Q: The target is a J domain-containing protein from Agaricales: MLVRLGLARPRTFFQLRSIVSTHGLTRKCPKCSSPLSTPLPACANCWSISAVPNDTPYHDIFSLPSGGNAFKIDTSLLKQRFREAQSVCHPDTWASKGENEEEAAQILSSLVNHAYQTLSNPLSRLDYILKTNGLPFAEDDRVEDTDFLANVLMMHEDLQEAESQQEVERIESEIEEQMSEGIDEVERLIGEQKWEQAKELGLKLRSLEGVRRASRNK

The starting minibinder is: NEIEEMILDLAYFMLEKFDELYEEQQYLEENGGSGEEWERFLERRERVKEMLKEILEFMEEVKEAEQ

Here is the predicted structure of the unmutated complex.
């Protein structure tokens, strides 16, 4: 079975339904060929369970579309797919099948939890997408927009000077609006494959998250 | 340019000071701080607020000078 004739990388993993997968998941058990209810290699027909490759895309774990806009996720569908994935690989289900099976289930369950946590939060989702596209956030990355930084500092000043819960809530509402607008713009930038611009905006969103965290402590 | 770099350094210095304040406050609230620990925190918070005021004034002066 050939994966691709002359192509270096497939663009649409699950829509092609490749019989031979090079870096993806399938919906058939690799041992007995029975249909799987999730992309995970945990079969309830023959009770085989195995690891997935370390570079398995998180979107594939949850059967999410990633070819168009990897940032655009239906969060209700993600949560449903998370529950389905957990139900097939929960270590309690596999404990009676053997130590190797229980260990594989633990590894898959941990991966499913981490993938869900990553995709469910917009900032960690962006970090993941940028990392897979060669632009991870570095510890020493900085927002270089000085006007934006002055605005963030003024928000911190406003929080320190706030004298009522109503003033704090007004500041929080402004932060949430800026966060929401920024997240919408990240979605657009990722859809247009403007990775550098998405990273720059992501750094700004991280600074706004810092102000939001501060408002909770006030 | 050197002035913008200095402004970035000052802005990130202040962001770091706010992070330290928020972390200390959260620690004291979760673990029960002594009256002396809370008094030191409040004094430090006042110094950070004063530094912020001076730095924001400096950043504004630089922007006006560049007009």
């Amino acid at each position: 079975m050939l994966v691709r004739l002359g192509l270096a990388r497939p663009r649409t993993f699950f829509q092609l339904r490749s019989i031979v997968s090079t870096h993806g998941l399938t919906r058939k058990c690799p041992k007995c060929s029975s249909p799987l209810s999730t992309p995970l290699p945990a079969c309830a027909n023959c009770w085989s369970i195995s690891a997935v490759p370390n570079d398995t895309p998180y979107h594939d774990i949850f059967s999410l579309p990633s070819g168009g806009n990897a940032f655009k996720i239906d969060t209700s569908l993600l949560k449903q797919r998370f529950r389905e994935a957990q139900s097939v690989c929960h270590p309690d289900t596999w404990a009676s099948k053997g130590e190797n099976e229980e260990e594989a289930a633990q590894i898959l369950s941990s991966l499913v939890n981490h993938a869900y946590q990553t995709l469910s939060n917009p900032l960690s989702r962006l970090d993941y997408i940028l990392k897979t596209n060669g632009l991870p956030f570095a510890e020493d990355d900085r927002v270089e927009d000085t006007d934006f930084l002055a605005n963030v500092l003024m928000m911190h000043e406003d929080l320190q000077e706030a004298e009522s819960q109503q003033e704090v809530e007004r500041i929080e509402s402004e932060i949430e609006e800026q966060m929401s607008e920024g997240i919408d713009e990240v979605e657009r930038l990722i859809g247009e494959q403007k990775w550098e611009q998405a990273k720059e905006l992501g750094l700004k969103l991280r600074s706004l998250e810092g102000v939001r965290r501060a408002s909770r402590n006030k | 340019n050197e002035i913008e770099e200095m402004i970035l350094d000052l802005a990130y210095f202040m962001l770091e000071k706010f992070d330290e304040l928020y972390e200390e406050q959260q620690y004291l609230e979760e673990n029960g701080g002594s009256g002396e620990e809370w008094e030191r925190f409040l004094e430090r918070r006042e110094r950070v607020k004063e530094m912020l005021k001076e730095i924001l004034e400096f950043m504004e002066e630089v922007k006006e000078a560049e007009q």

A: All structures and binding changes here are computed predictions, not measurements.

Q: What does L8I do to the binder's predicted affinity?

A: It raises it. On the binder's first helix, L8 rests against target E144 and T146. Isoleucine keeps E144, trades T146 for R142 and L149, and adds a backbone hydrogen bond to R142. Its branched shape probably fits better where this target loop meets a helix. This variant becomes the parent, the design on which further substitutions are made.

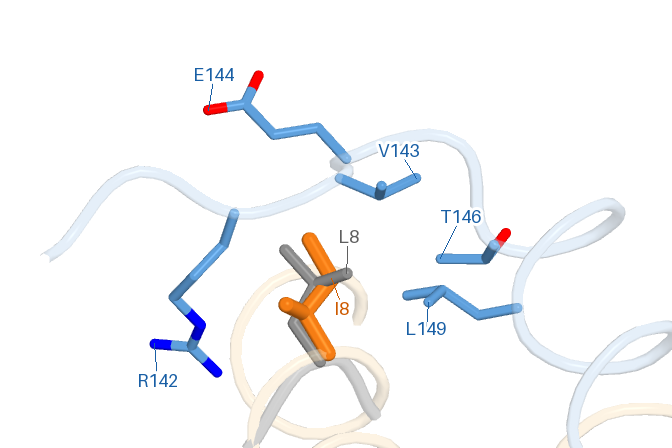
L8I beside target R142, E144, T146 and L149, with the old side chain gray, the new orange and target residues blue. Dashes in these pictures mark polar contacts in a single prediction; only those that persist from model to model count as bonds in the text.

Q: With Q25R, is predicted binding stronger or weaker?

A: Stronger. Binder Q25 has no lasting contact with the target, whereas arginine lies against target N217 and hydrogen-bonds to its backbone, so the extra reach may help. Binder Y22 also shifts from target H156 to R213 and N217. Q25R joins the parent.

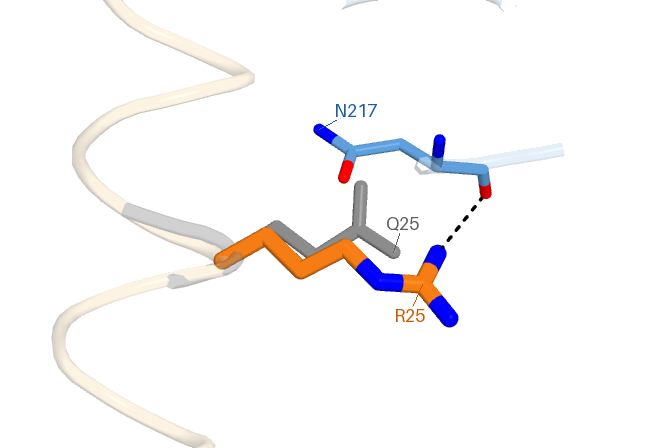
Q25R near target N217, with the old binder laid onto the new pose.

Q: Does R45K undermine what the parent does well?

A: No, it is predicted to keep pace. On the binder's second helix, arginine only grazes target Q160, and lysine grazes Q160 and N217. Keeping the charge at such a loose contact seems to change little. R45 stays.

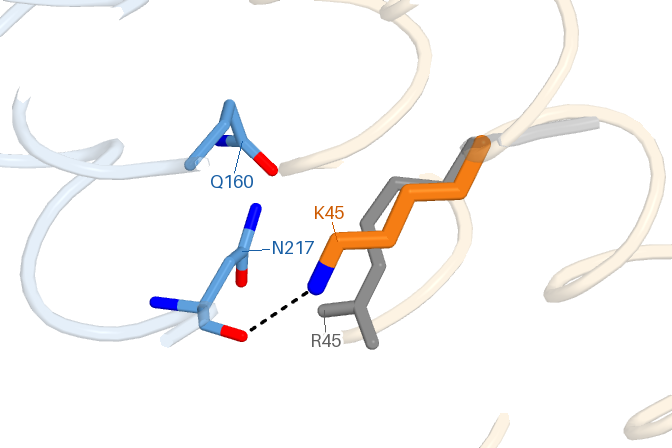
R45K near target Q160 and N217.

Q: Does I8Y/Y22D tend to improve or spoil binding?

A: It is predicted to spoil it badly. Binder Y8 gains a hydrogen bond to the backbone of target V143 but leaves T146, while binder D22 forms a salt bridge with target R213 and a hydrogen bond to N217. Elsewhere, binder I7 loses target T146, R25 its hydrogen bond to N217, and K53 its salt bridge with E161. Those losses may outweigh the new bonds, though neither substitution can be blamed alone. Both are dropped.

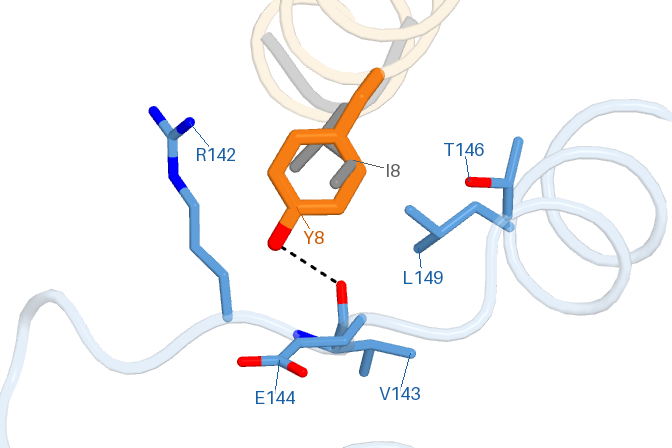
I8Y among target R142, V143, E144, T146 and L149.

Q: Is L15Y a gain, a loss or neutral for binding?

A: Neutral, as modelled. Midway along the binder's first helix, L15 touches target L153. Tyrosine also reaches target V152 and L149, hydrogen-bonding to the latter's backbone, while binder I8 loses target T146. The wider contact brings no evident benefit, and leucine stays.

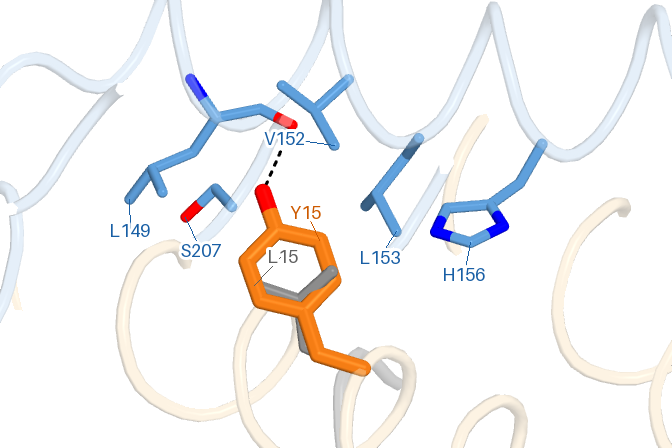
L15Y beside target L149, V152, L153 and H156.

Q: Does I7N gain or lose affinity?

A: Neither; predicted affinity is about unchanged. Binder I7 sits against target T146, which asparagine only brushes. That suggests a hydrophobic side chain contributes little here. The parent is kept.

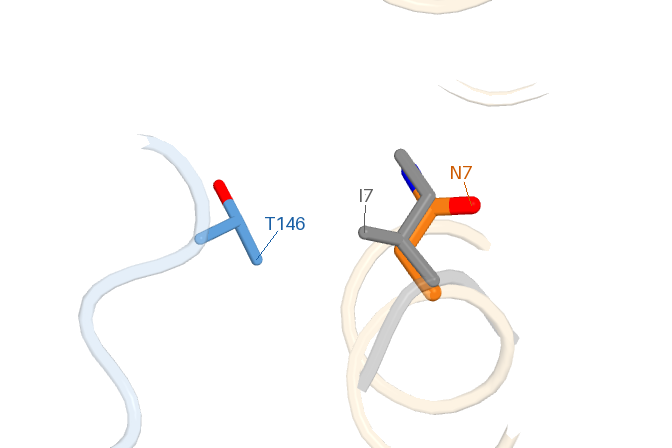
I7N next to target T146.

Q: What does I7Y/I8N do to affinity?

A: It lowers the predicted affinity. Binder Y7 still meets target T146. Binder N8 hydrogen-bonds to target T146 and the E144 backbone and retains L149, but gives up isoleucine's packing against R142 and E144. Polar groups must shed water to bind, so the new bonds may not repay the lost packing, though the two substitutions aren't separated. Neither is kept.

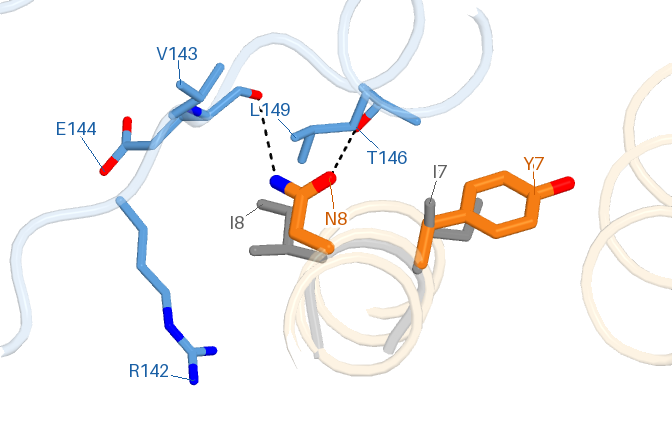
I7Y/I8N beside target R142, E144, T146 and L149.

Q: Stronger or weaker with E4R/I7S?

A: Stronger, in the prediction. Near the binder's N-terminus, E4 skims target E144 and T146, whereas arginine hydrogen-bonds to the E144 backbone. Binder S7 largely lets go of target T146. Further along, binder M14 and F18 pick up target L153, F18 adds E157, and Y22 moves back to H156 and A214. Removing a negative charge near target E144 could help, but this round doesn't isolate that. Both substitutions enter the parent.

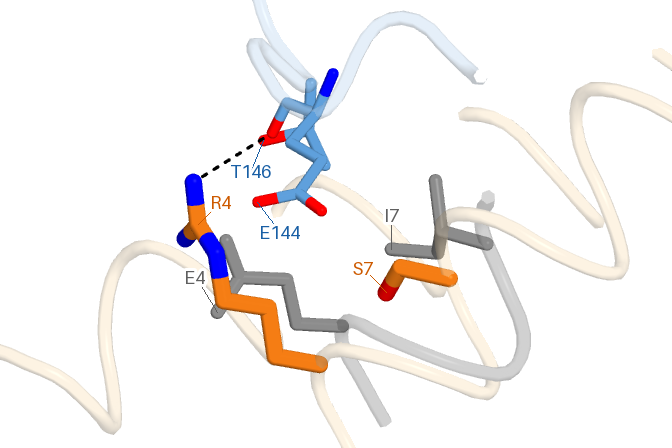
E4R/I7S near target E144 and T146.

Q: Does E5D undermine this parent?

A: No, its computed binding keeps pace. Either acid at binder position 5 makes only glancing contact with target R142, so shortening it probably matters little. E5 stays.

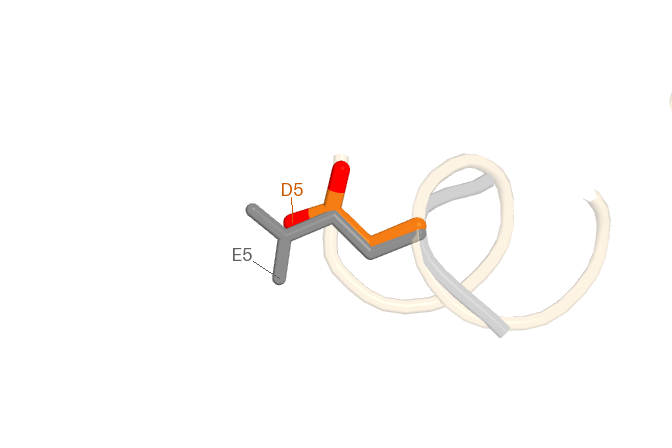
E5D, with no target residue close enough to be drawn.

Q: Is A11V/L15T expected to improve or spoil binding?

A: It is expected to spoil it. Binder A11 touches target L149, and valine adds L153. However, binder L15 packs against target L153, while threonine scarcely reaches L153 or H156. A shorter, more polar residue may cover this hydrophobic patch poorly, or valine may crowd it. The pair is discarded.

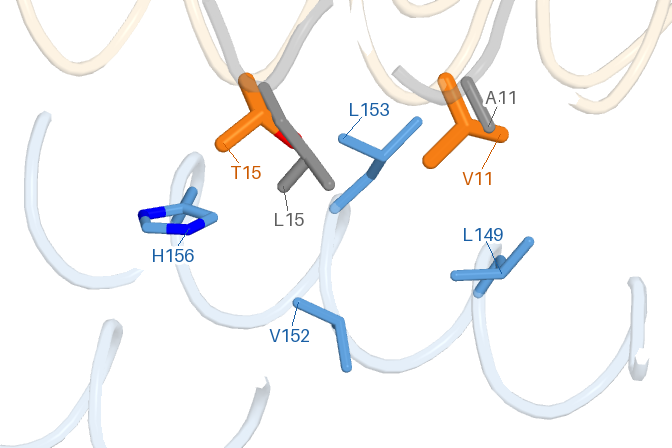
A11V/L15T facing target L149, V152, L153 and H156.

Q: Gain, loss or neutral for Y22E?

A: A predicted loss. Binder Y22 hydrogen-bonds to target H156 and lies against H156 and A214; glutamate bonds to target N217 instead. Binder D19 gains a salt bridge with target R213, but R4 loses its bond to E144, and M14 and F18 leave L153. The acid may shift how the whole helix sits. Y22 stays.

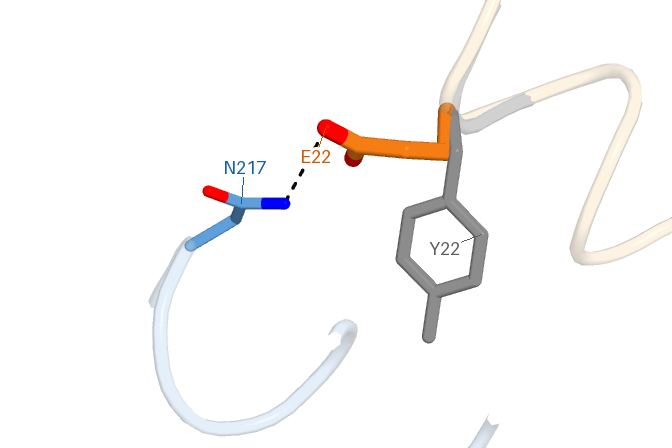
Y22E near target N217, with the old binder laid onto the new pose.

Q: Does A11T/Y22N gain or lose affinity?

A: It loses a great deal of predicted affinity. Binder T11 keeps alanine's contact with target L149 and adds L153. Binder N22 gives up tyrosine's hold on target H156 and merely skirts G210, R213, A214 and N217. Binder L15 and F18 both lose target L153, so poorer hydrophobic packing is a plausible cause, arising from either substitution or both. The parent stands.

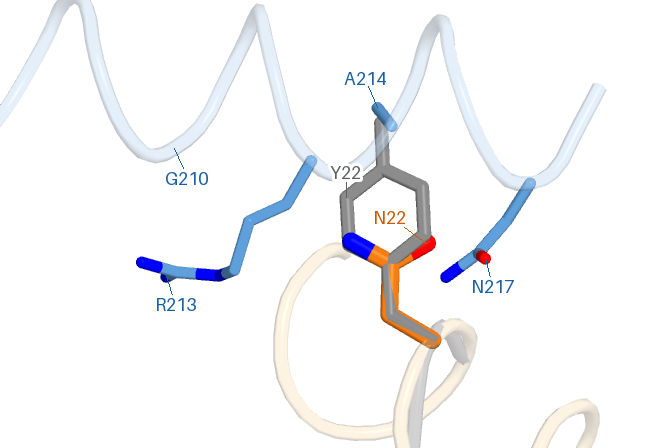
Y22N near target G210, R213, A214 and N217, with the old binder laid onto the new pose.

Q: What does R4Q do to affinity?

A: Nothing meaningful; predicted affinity holds steady. Glutamine loses arginine's hydrogen bond to the backbone of target E144 and hardly touches that residue. The earlier gain from E4R/I7S therefore seems to need neither this bond nor a positive charge here. R4 is retained.

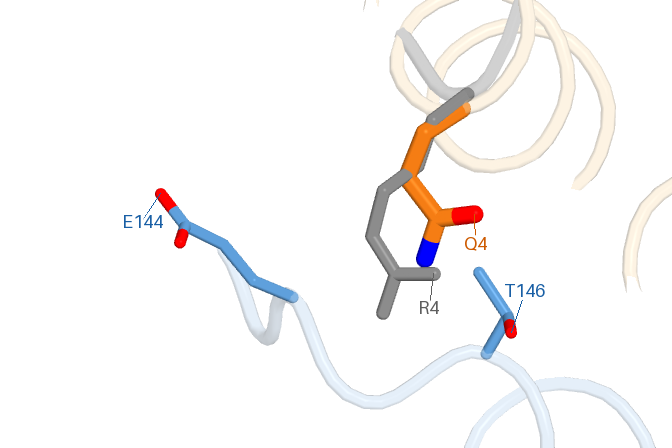
R4Q beside target E144 and T146.

Q: Is binding stronger or weaker with F18S?

A: Weaker, as computed. Binder F18 spans target L153, H156, E157 and Q160, while serine reaches only H156. Binder L21 also loses target Q160, and R45 its hydrogen bond to that residue's backbone. A small polar side chain apparently cannot replace the ring's broad coverage of this helix. F18 stays.

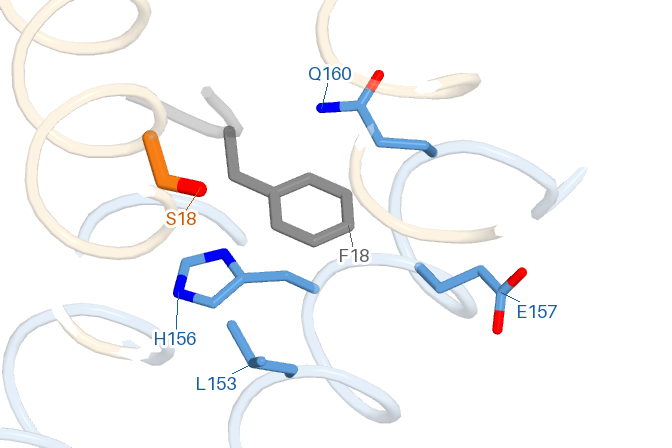
F18S facing target L153, H156, E157 and Q160.

Q: Does F18W/F41A undermine the parent's binding?

A: Yes, severely, according to the prediction. Binder W18 retains target H156 and Q160 but loses L153 and E157, and binder Y22 no longer hydrogen-bonds to H156. On the binder's second helix, alanine removes F41's faint contact with target Q160. Tryptophan may fit poorly, or losing F41 may loosen the binder's own helices; the round can't distinguish these. Neither is carried forward.

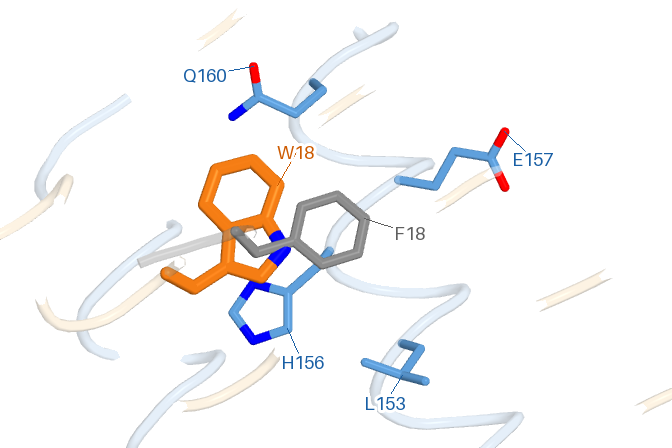
F18W facing target L153, H156, E157 and Q160.

Q: Does Y22T/Q26V tend to improve or spoil binding?

A: It seems to do neither in the prediction. Binder T22 trades tyrosine's contacts with target H156 and A214 for N217, and binder V26 settles against N217, which glutamine only grazes. Valine may compensate for the missing ring, or threonine may simply be tolerated. The parent is unchanged.

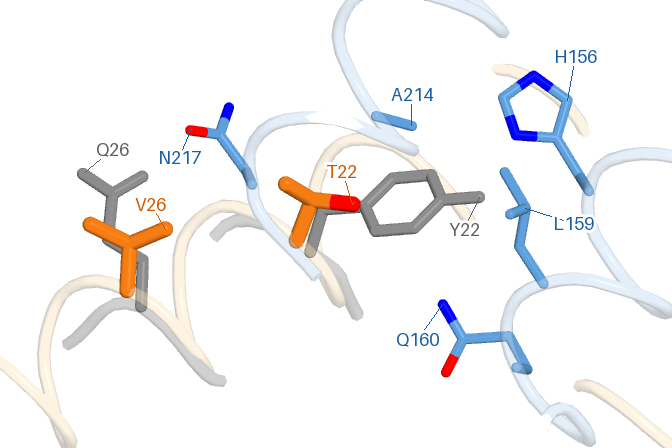
Y22T/Q26V near target H156, Q160, A214 and N217.

Q: Which design comes out best overall?

A: The one carrying E4R/I7S/L8I/Q25R, with a confidently modelled interface and far better predicted binding than the start: NEIREMSIDLAYFMLEKFDELYEERQYLEENGGSGEEWERFLERRERVKEMLKEILEFMEEVKEAEQ

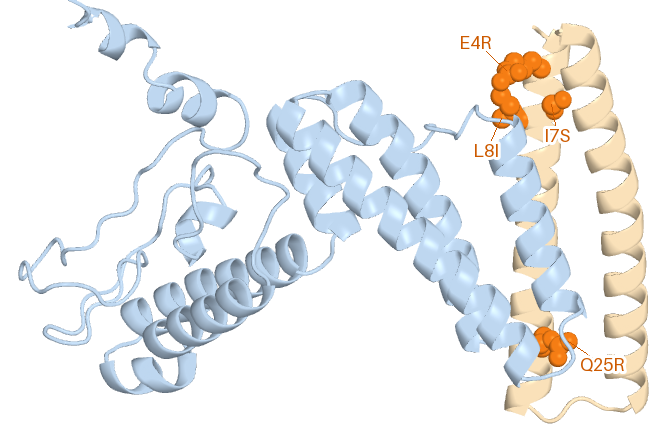
The final complex, with the target pale blue, the binder pale orange and side chains that differ from the start as orange spheres.

Q: What does this target want from a binder?

A: The predictions favor a hydrophobic face on the binder's first helix: isoleucine at 8 against target R142, E144 and L149, small A11 and aliphatic L15 over target L149 and L153, and phenylalanine at 18 reaching from target L153 to Q160. Binder Y22 suits target H156 and A214, although T22 with V26 does about as well. Arginine is preferred to glutamine at 25, though its bond to target N217 doesn't persist in the final model.

Binder D9 and Y12 also hold the target loop around R142. On the second helix, L52, L56 and M59 add packing, while K49 and K63 form salt bridges with target E161 and D147. None of these is varied, so their preferences are untested. Binder positions 4, 5, 7 and 45 tolerate some change.

The predictions argue against glutamate at 22 and serine at 18. They also disfavor the paired substitutions that put tyrosine or asparagine at 8, branched residues at 11, threonine at 15, tryptophan at 18, or aspartate or asparagine at 22. Overall, they favor preserving snug packing over adding polar bonds at its expense.